Student: A methionine sits in a helix near the end of the target chain, offering a flexible, greasy side chain. What protein is this, and what can we learn about binding it?

Tutor: It is a thioredoxin domain-containing protein from Bacteroidota, possibly one domain of it, and we can follow substitutions in a 78-residue minibinder against it. Every structure and effect on binding here is a computed estimate, not a measurement.

Student: These are the starting sequences.

Target: MTDSLKQKIATEKGLIAYFYSDRCAPCISLRPKVSQMVGGGFPGMGLVFINSEDHPETTAHFSVFANPAIIVFFEGKEYRRYSKYISINELGGDIERIYTMVFE

Binder: GRAALRRAAEEALERLIARAQGLPPTPETREVLRQLLIGSDVVEAAEEESDEDTAEFIFRMALKFFKRVERRLERLAQ

In silico complex, binder last:
Amino acid sequence: MTDSLKQKIATEKGLIAYFYSDRCAPCISLRPKVSQMVGGGFPGMGLVFINSEDHPETTAHFSVFANPAIIVFFEGKEYRRYSKYISINELGGDIERIYTMVFE
Amino acid sequence: GRAALRRAAEEALERLIARAQGLPPTPETREVLRQLLIGSDVVEAAEEESDEDTAEFIFRMALKFFKRVERRLERLAQ
Repeated sequence: MTDSLKQKIATEKGLIAYFYSDRCAPCISLRPKVSQMVGGGFPGMGLVFINSEDHPETTAHFSVFANPAIIVFFEGKEYRRYSKYISINELGGDIERIYTMVFE
Repeated sequence: GRAALRRAAEEALERLIARAQGLPPTPETREVLRQLLIGSDVVEAAEEESDEDTAEFIFRMALKFFKRVERRLERLAQ
């Protein structure tokens, strides 16, 4: 998982990494909202879901200490990260600001 | 550095706005002005960014975007 995620970060113009746990009720409820927001508003963004319990090495590599966590990359660089109490409106606004410059 | 990238981005933005405002008010010119307003917001966000590397990255992206807008303006002026 770690190497494939690093490859996607390096090669894709924009990527969202969503870290979750099956024991995390907020993660489960937030996931479809993130998927819908990305698919509807930012179709050029890649979206990858990482189960933190299945991939502890990847979770540690990216310094993820709580679930849910979202990391947004543009052109190989981490732009923003969010954890625990993630606002869809804040996430969407942050992505939109850069998305147009990268994908337009 | 950051300060040099900011100056370059601000100068490019000012120059491109002025050039676009000098063109006929066509749908194409209005779209260019809309793009420059987006660029203005991004430059402002980069100025407020506390992380030096992130700010420089955003300014570099803005400069790339402004080069694309400049080429579009050159085509519209023909």

That makes the methionine the target's M101. How are designs compared?

Tutor: Each trial alters the baseline, meaning the best binder so far, and is judged against it. The starting design has no reliably predicted position on the target.

Student: Trial 1 is F65→S, in the binder's third helix. What happens?

Tutor: Without a settled complex, F65 has no known partner. The variant ranks worse and is dropped. Its placement is just as uncertain, so contacts cannot explain the result.

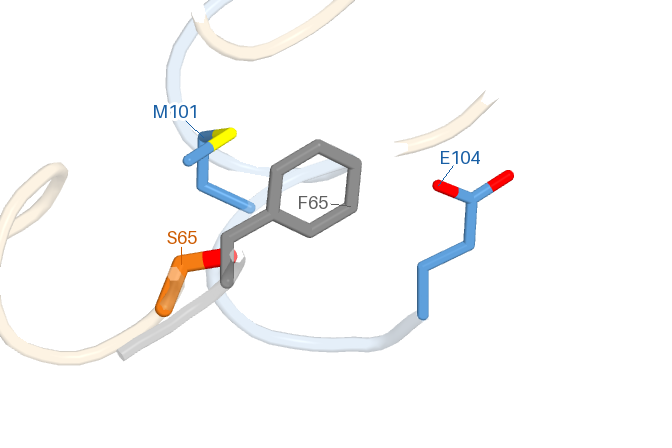
F65→S near target M101 and E104, with the old side chain in gray, the new one in orange and target residues in blue. In every panel, a dashed line is a polar contact in that particular model; the description keeps to bonds found in a majority of the models.

Student: What about Q35→H, in the second helix?

Tutor: Q35 has no dependable contacts either. The substitution is expected to help, and it enters the baseline. The binder now takes a defined position, with H35 hydrogen bonding to the target's E104. That bond may help anchor it.

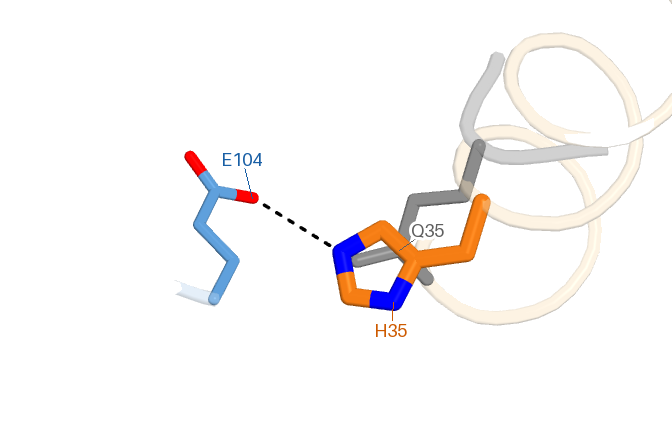
Q35→H, shown with target E104.

Student: Trial 3 combines R34→I, E49→R and F65→L. What do the old residues do?

Tutor: R34, in the second helix, has no consistent partner. E49, in a loop, forms a salt bridge with target R80, and F65 rests against target M101. Predicted affinity falls sharply, and the binder loses its defined placement. An arginine facing R80 could be repulsive, but we cannot single out one of three substitutions.

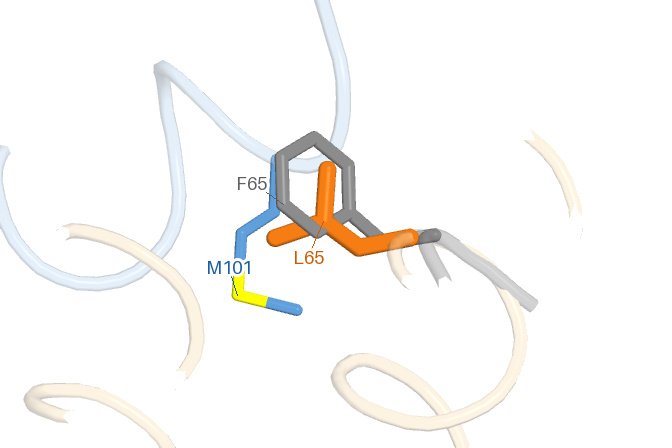
F65→L beside target M101, with the variant laid onto the earlier design's pose.

Student: And A3→S, H35→A and F65→A together?

Tutor: A3, in the first helix, has no regular contact, while H35 bonds to target E104 and F65 meets target M101. This set ranks far worse, again without a trustworthy complex. Trimming two contacting side chains at once may remove too much, though their shares are unknown.

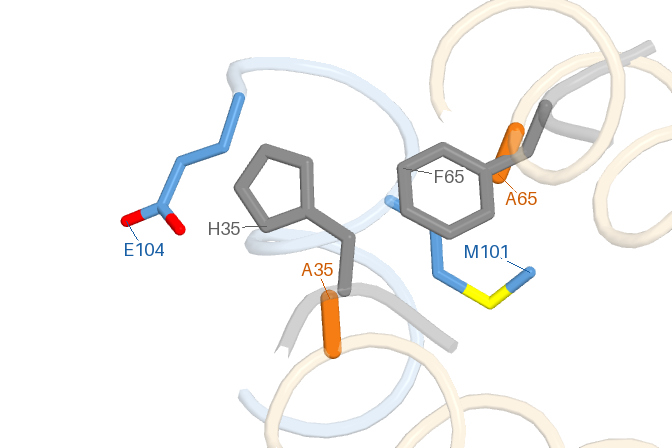
F65→A and H35→A, shown with target M101 and E104.

Student: Trial 5 is F57→H, in the third helix. How does it fare?

Tutor: F57 lies against F74 and K77, on the target's strands. The substitution is predicted to stabilize the complex and is kept. H57 retains both contacts and adds a hydrogen bond to the backbone of F74. Histidine offers a flat ring with polar nitrogens, which probably suits this partly polar spot. The gain comes despite binder R60 now lying near the like-charged K77.

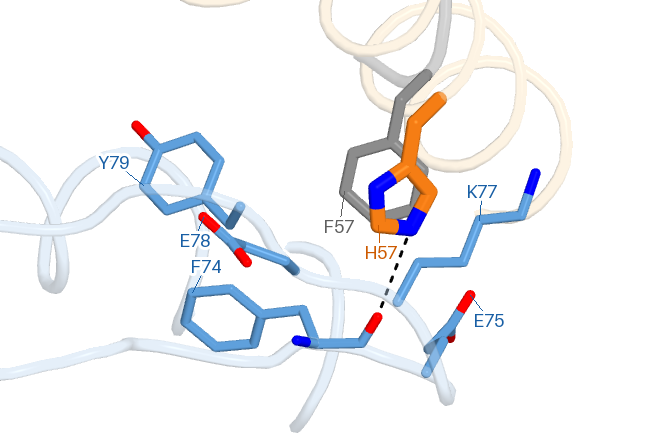
F57→H among target F74, E75, K77, E78 and Y79.

Student: What does E49→Q do on its own?

Tutor: E49 has that salt bridge to target R80. Replacing it is predicted to be strongly deleterious, so it stays. Q49 only grazes target Y79. Binder V42 gains contact with target I98, but binder A45 leaves target R97, and H57 loses its backbone bond. Glutamine is similar in size but uncharged, so this baseline seems to depend on a negative charge near R80.

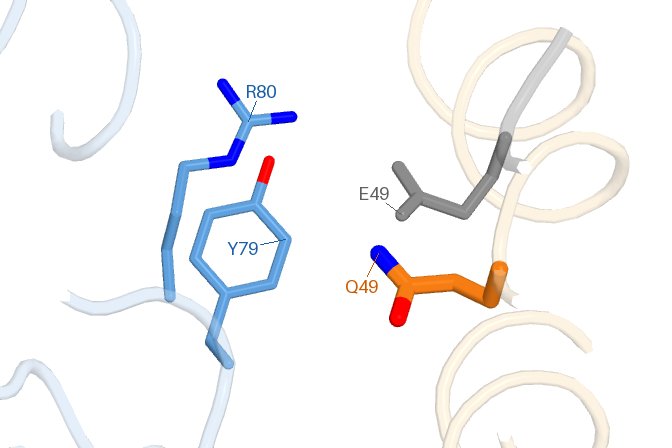
E49→Q, shown with target Y79 and R80.

Student: Trial 7 is F65→S again, now with H35 and H57 present. What is the outcome?

Tutor: F65 is resting on target M101. This time serine ranks better and is carried forward. S65 still touches M101, binder I38 joins it, and H35 trades its bond to target E104 for contact with target T100 and M101. Perhaps the smaller side chain lets both helices settle around the methionine. Given trial 1, that benefit apparently depends on the rest of the binder.

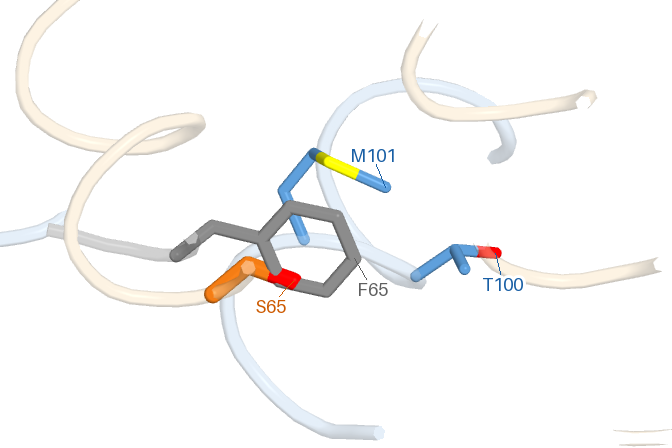
F65→S beside target T100 and M101.

Student: What about M61→I, one helical turn away?

Tutor: M61 touches a hydrophobic patch made of target F74, I98 and V102. Predicted affinity rises, and isoleucine joins the baseline. I61 keeps I98 and V102 but no longer reaches F74. A compact, branched side chain may fit here with less flexibility to give up on binding.

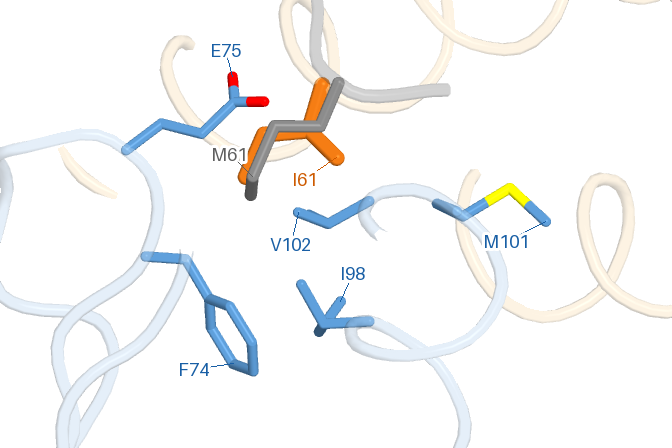
M61→I among target F74, E75, I98, M101 and V102.

Student: Trial 9 pairs L37→Y with A45→L, both in the second helix. Where does that lead?

Tutor: L37 has no steady partner, and A45 just brushes target R97. The pair is expected to help, so both are kept. Y37 has no steady partner either, while L45 lightly touches target Y79, R80 and R97. Leucine may fill some empty space, but these faint contacts explain little, and neither substitution is tested alone.

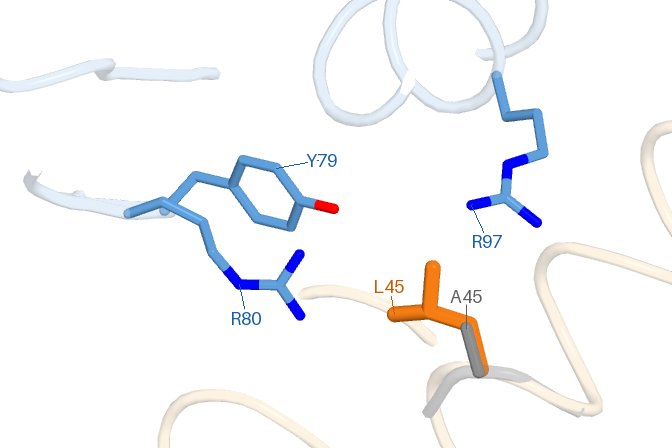
A45→L, shown with target Y79, R80 and R97.

Student: And H35→L?

Tutor: H35 now lies against target T100, M101 and E104. Leucine is predicted to be roughly neutral, so histidine remains. L35 skims the same three residues, and binder D41 picks up contact with target R97. At this stage, position 35 apparently does not need a hydrogen-bonding side chain.

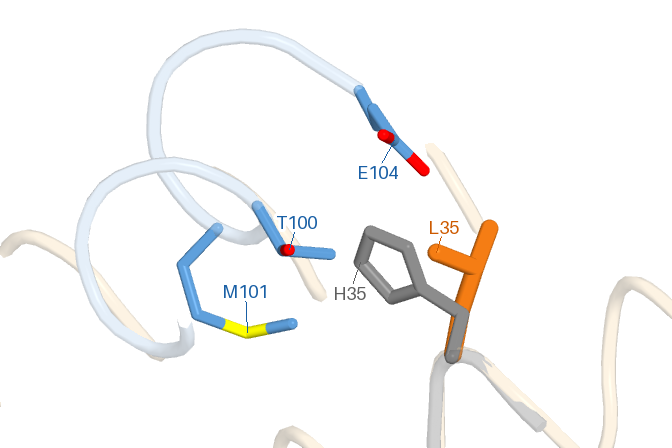
H35→L beside target T100, M101 and E104.

Student: Trial 11 brings R34→G, H57→F and I61→M. What is being replaced?

Tutor: R34 by now forms a salt bridge with target E104. H57 bonds to the backbone of target F74 and touches target K77, while I61 meets target I98 and V102. The combination is predicted to destabilize the complex greatly and is discarded. G34 has no lasting contact, F57 touches F74 and K77 without the bond, and M61 keeps only I98. Two reversals undo earlier gains, and glycine tends to weaken helices, so all three could contribute.

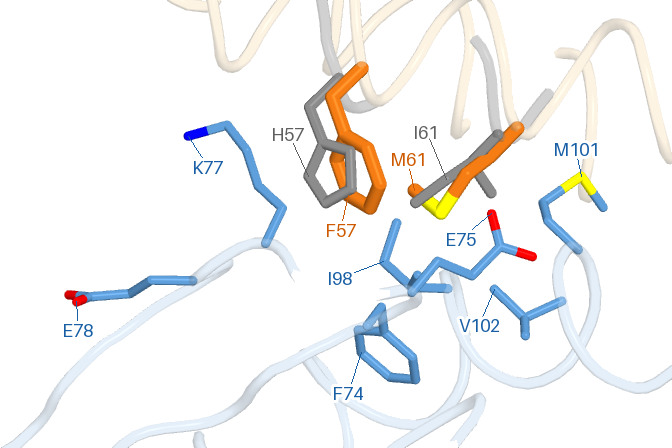
I61→M and H57→F among target F74, E75, K77, E78, I98, M101 and V102.

Student: What of L45→E, E49→Q and R68→A together?

Tutor: L45 lightly touches target Y79, R80 and R97, and E49 bridges to R80. R68, in the third helix, hydrogen bonds to the backbone of target M101. This variant ranks better, and all three enter the baseline. E45 forms salt bridges with both R80 and R97, and it lies against Y79 and hydrogen bonds to it, although the target's negative D94 is close. Q49 only grazes R80, and A68 has no steady contact.

Student: How does that square with E49→Q in trial 6?

Tutor: There, position 45 is alanine and cannot replace the lost charge. Here E45 plausibly takes over the pairing with R80, although this trial does not separate the three effects.

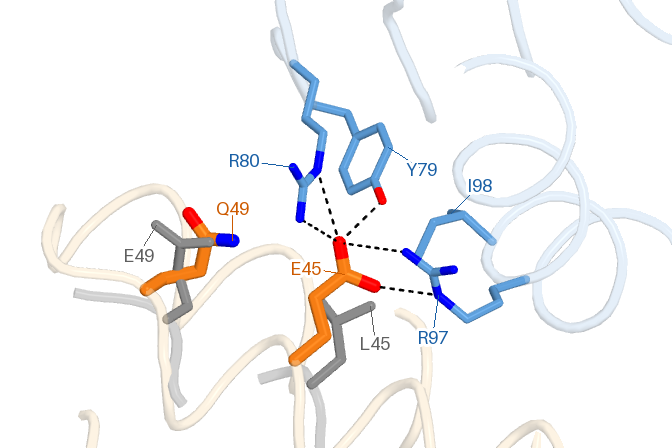
L45→E and E49→Q, shown with target Y79, R80, R97 and I98.

Student: Trial 13 is H57→Q with S65→M. What is predicted?

Tutor: H57 bonds to the backbone of target F74 and lies against target E75 and K77, while S65 touches target M101. The pair is expected to hurt badly, and no reliable complex emerges. Losing the ring at 57 or restoring bulk at 65 could each be responsible.

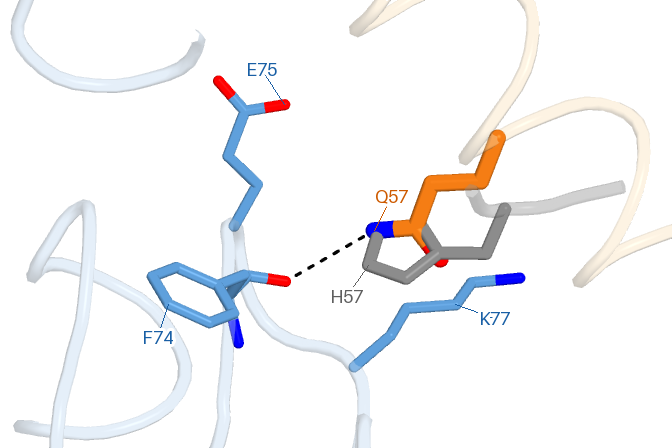
H57→Q beside target F74, E75 and K77.

Student: And F66→I, in the third helix?

Tutor: F66 makes only glancing contact with target M101. Predicted affinity drops steeply, so phenylalanine stays. I66 has no consistent contact and I61 loses target I98, though S65 gains a bond to the backbone of M101. The direct contact hardly explains so large an effect. F66 may instead support the binder's own fold.

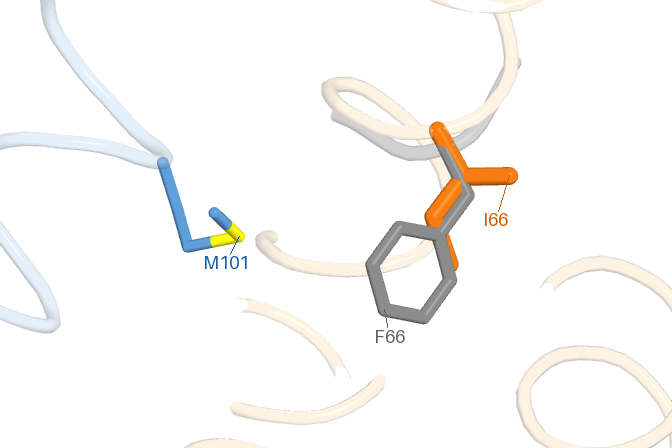
F66→I, shown with target M101.

Student: What happens with E45→R?

Tutor: E45 bonds to target Y79 and bridges target R80 and R97, with target D94 nearby. Arginine ranks worse and is not kept. R45 lies against the like-charged R97 and loses the glutamate's bonds. Binder D41 gains a salt bridge to R97, but I61 loses target I98 and M101. The two target arginines probably favor an acidic partner.

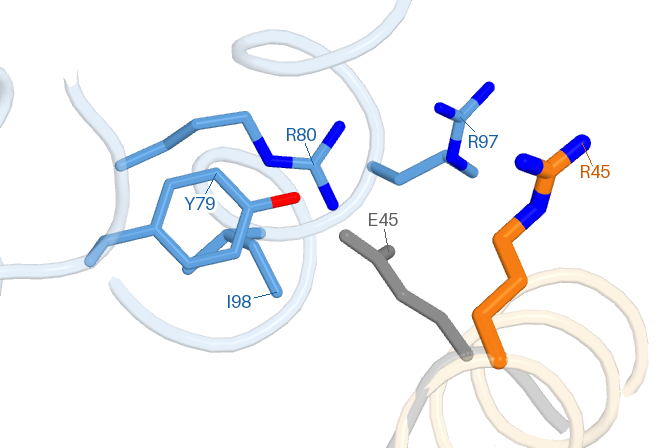
E45→R among target Y79, R80, R97 and I98.

Student: And E45→D?

Tutor: The starting point is the same glutamate, linked to target Y79, R80 and R97. Aspartate is predicted to be deleterious. D45 keeps only the bridge to R97, and I61 loses target M101. The charge is unchanged but the side chain is one carbon shorter, so reach seems to matter too.

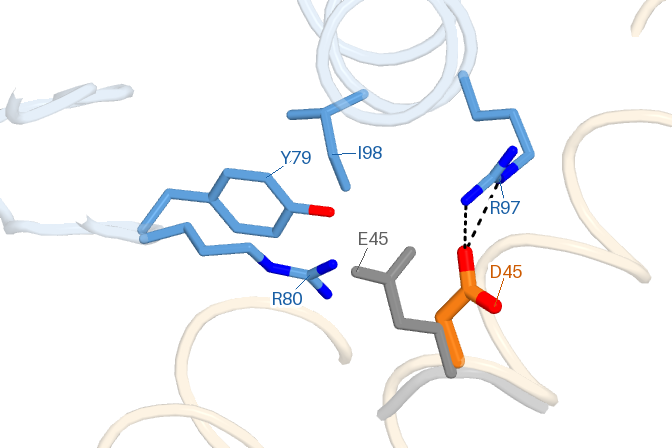
E45→D among target Y79, R80, R97 and I98.

Student: Which design is best overall?

Tutor: The one from trial 12, which ranks far better than the start and has a confidently predicted interface. Relative to the start, it carries Q35→H, L37→Y, A45→E, E49→Q, F57→H, M61→I, F65→S and R68→A.

Final binder: GRAALRRAAEEALERLIARAQGLPPTPETREVLRHLYIGSDVVEEAEEQSDEDTAEHIFRIALKSFKAVERRLERLAQ

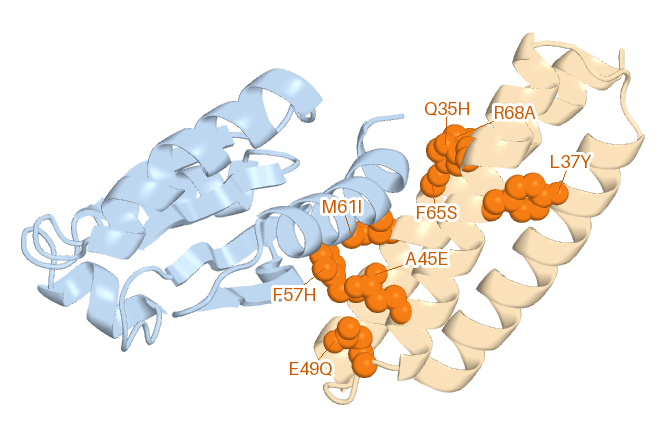
The final complex, with the target in pale blue, the binder in pale orange and side chains that differ from the start as orange spheres.

Student: So what does this target want from a binder?

Tutor: The predictions favor hydrophobic cover for the target helix around I98, M101 and V102. Binder I38, V42 and a branched I61 supply it, with a small serine at 65 once the binder is seated. Position 35 accepts histidine or leucine at the edge.

They also favor a glutamate at binder position 45, long enough to join target Y79, R80 and R97. Along the target's strands, histidine suits binder position 57 by bonding to the backbone of F74, while binder I58 rests on Y79 and binder K64 pairs with target E75.

The changes to avoid, on these predictions, are leaving target R80 without an acidic partner, shortening or reversing the charge-bearing side chain at 45, and swapping binder F66 for isoleucine, however little it touches the target.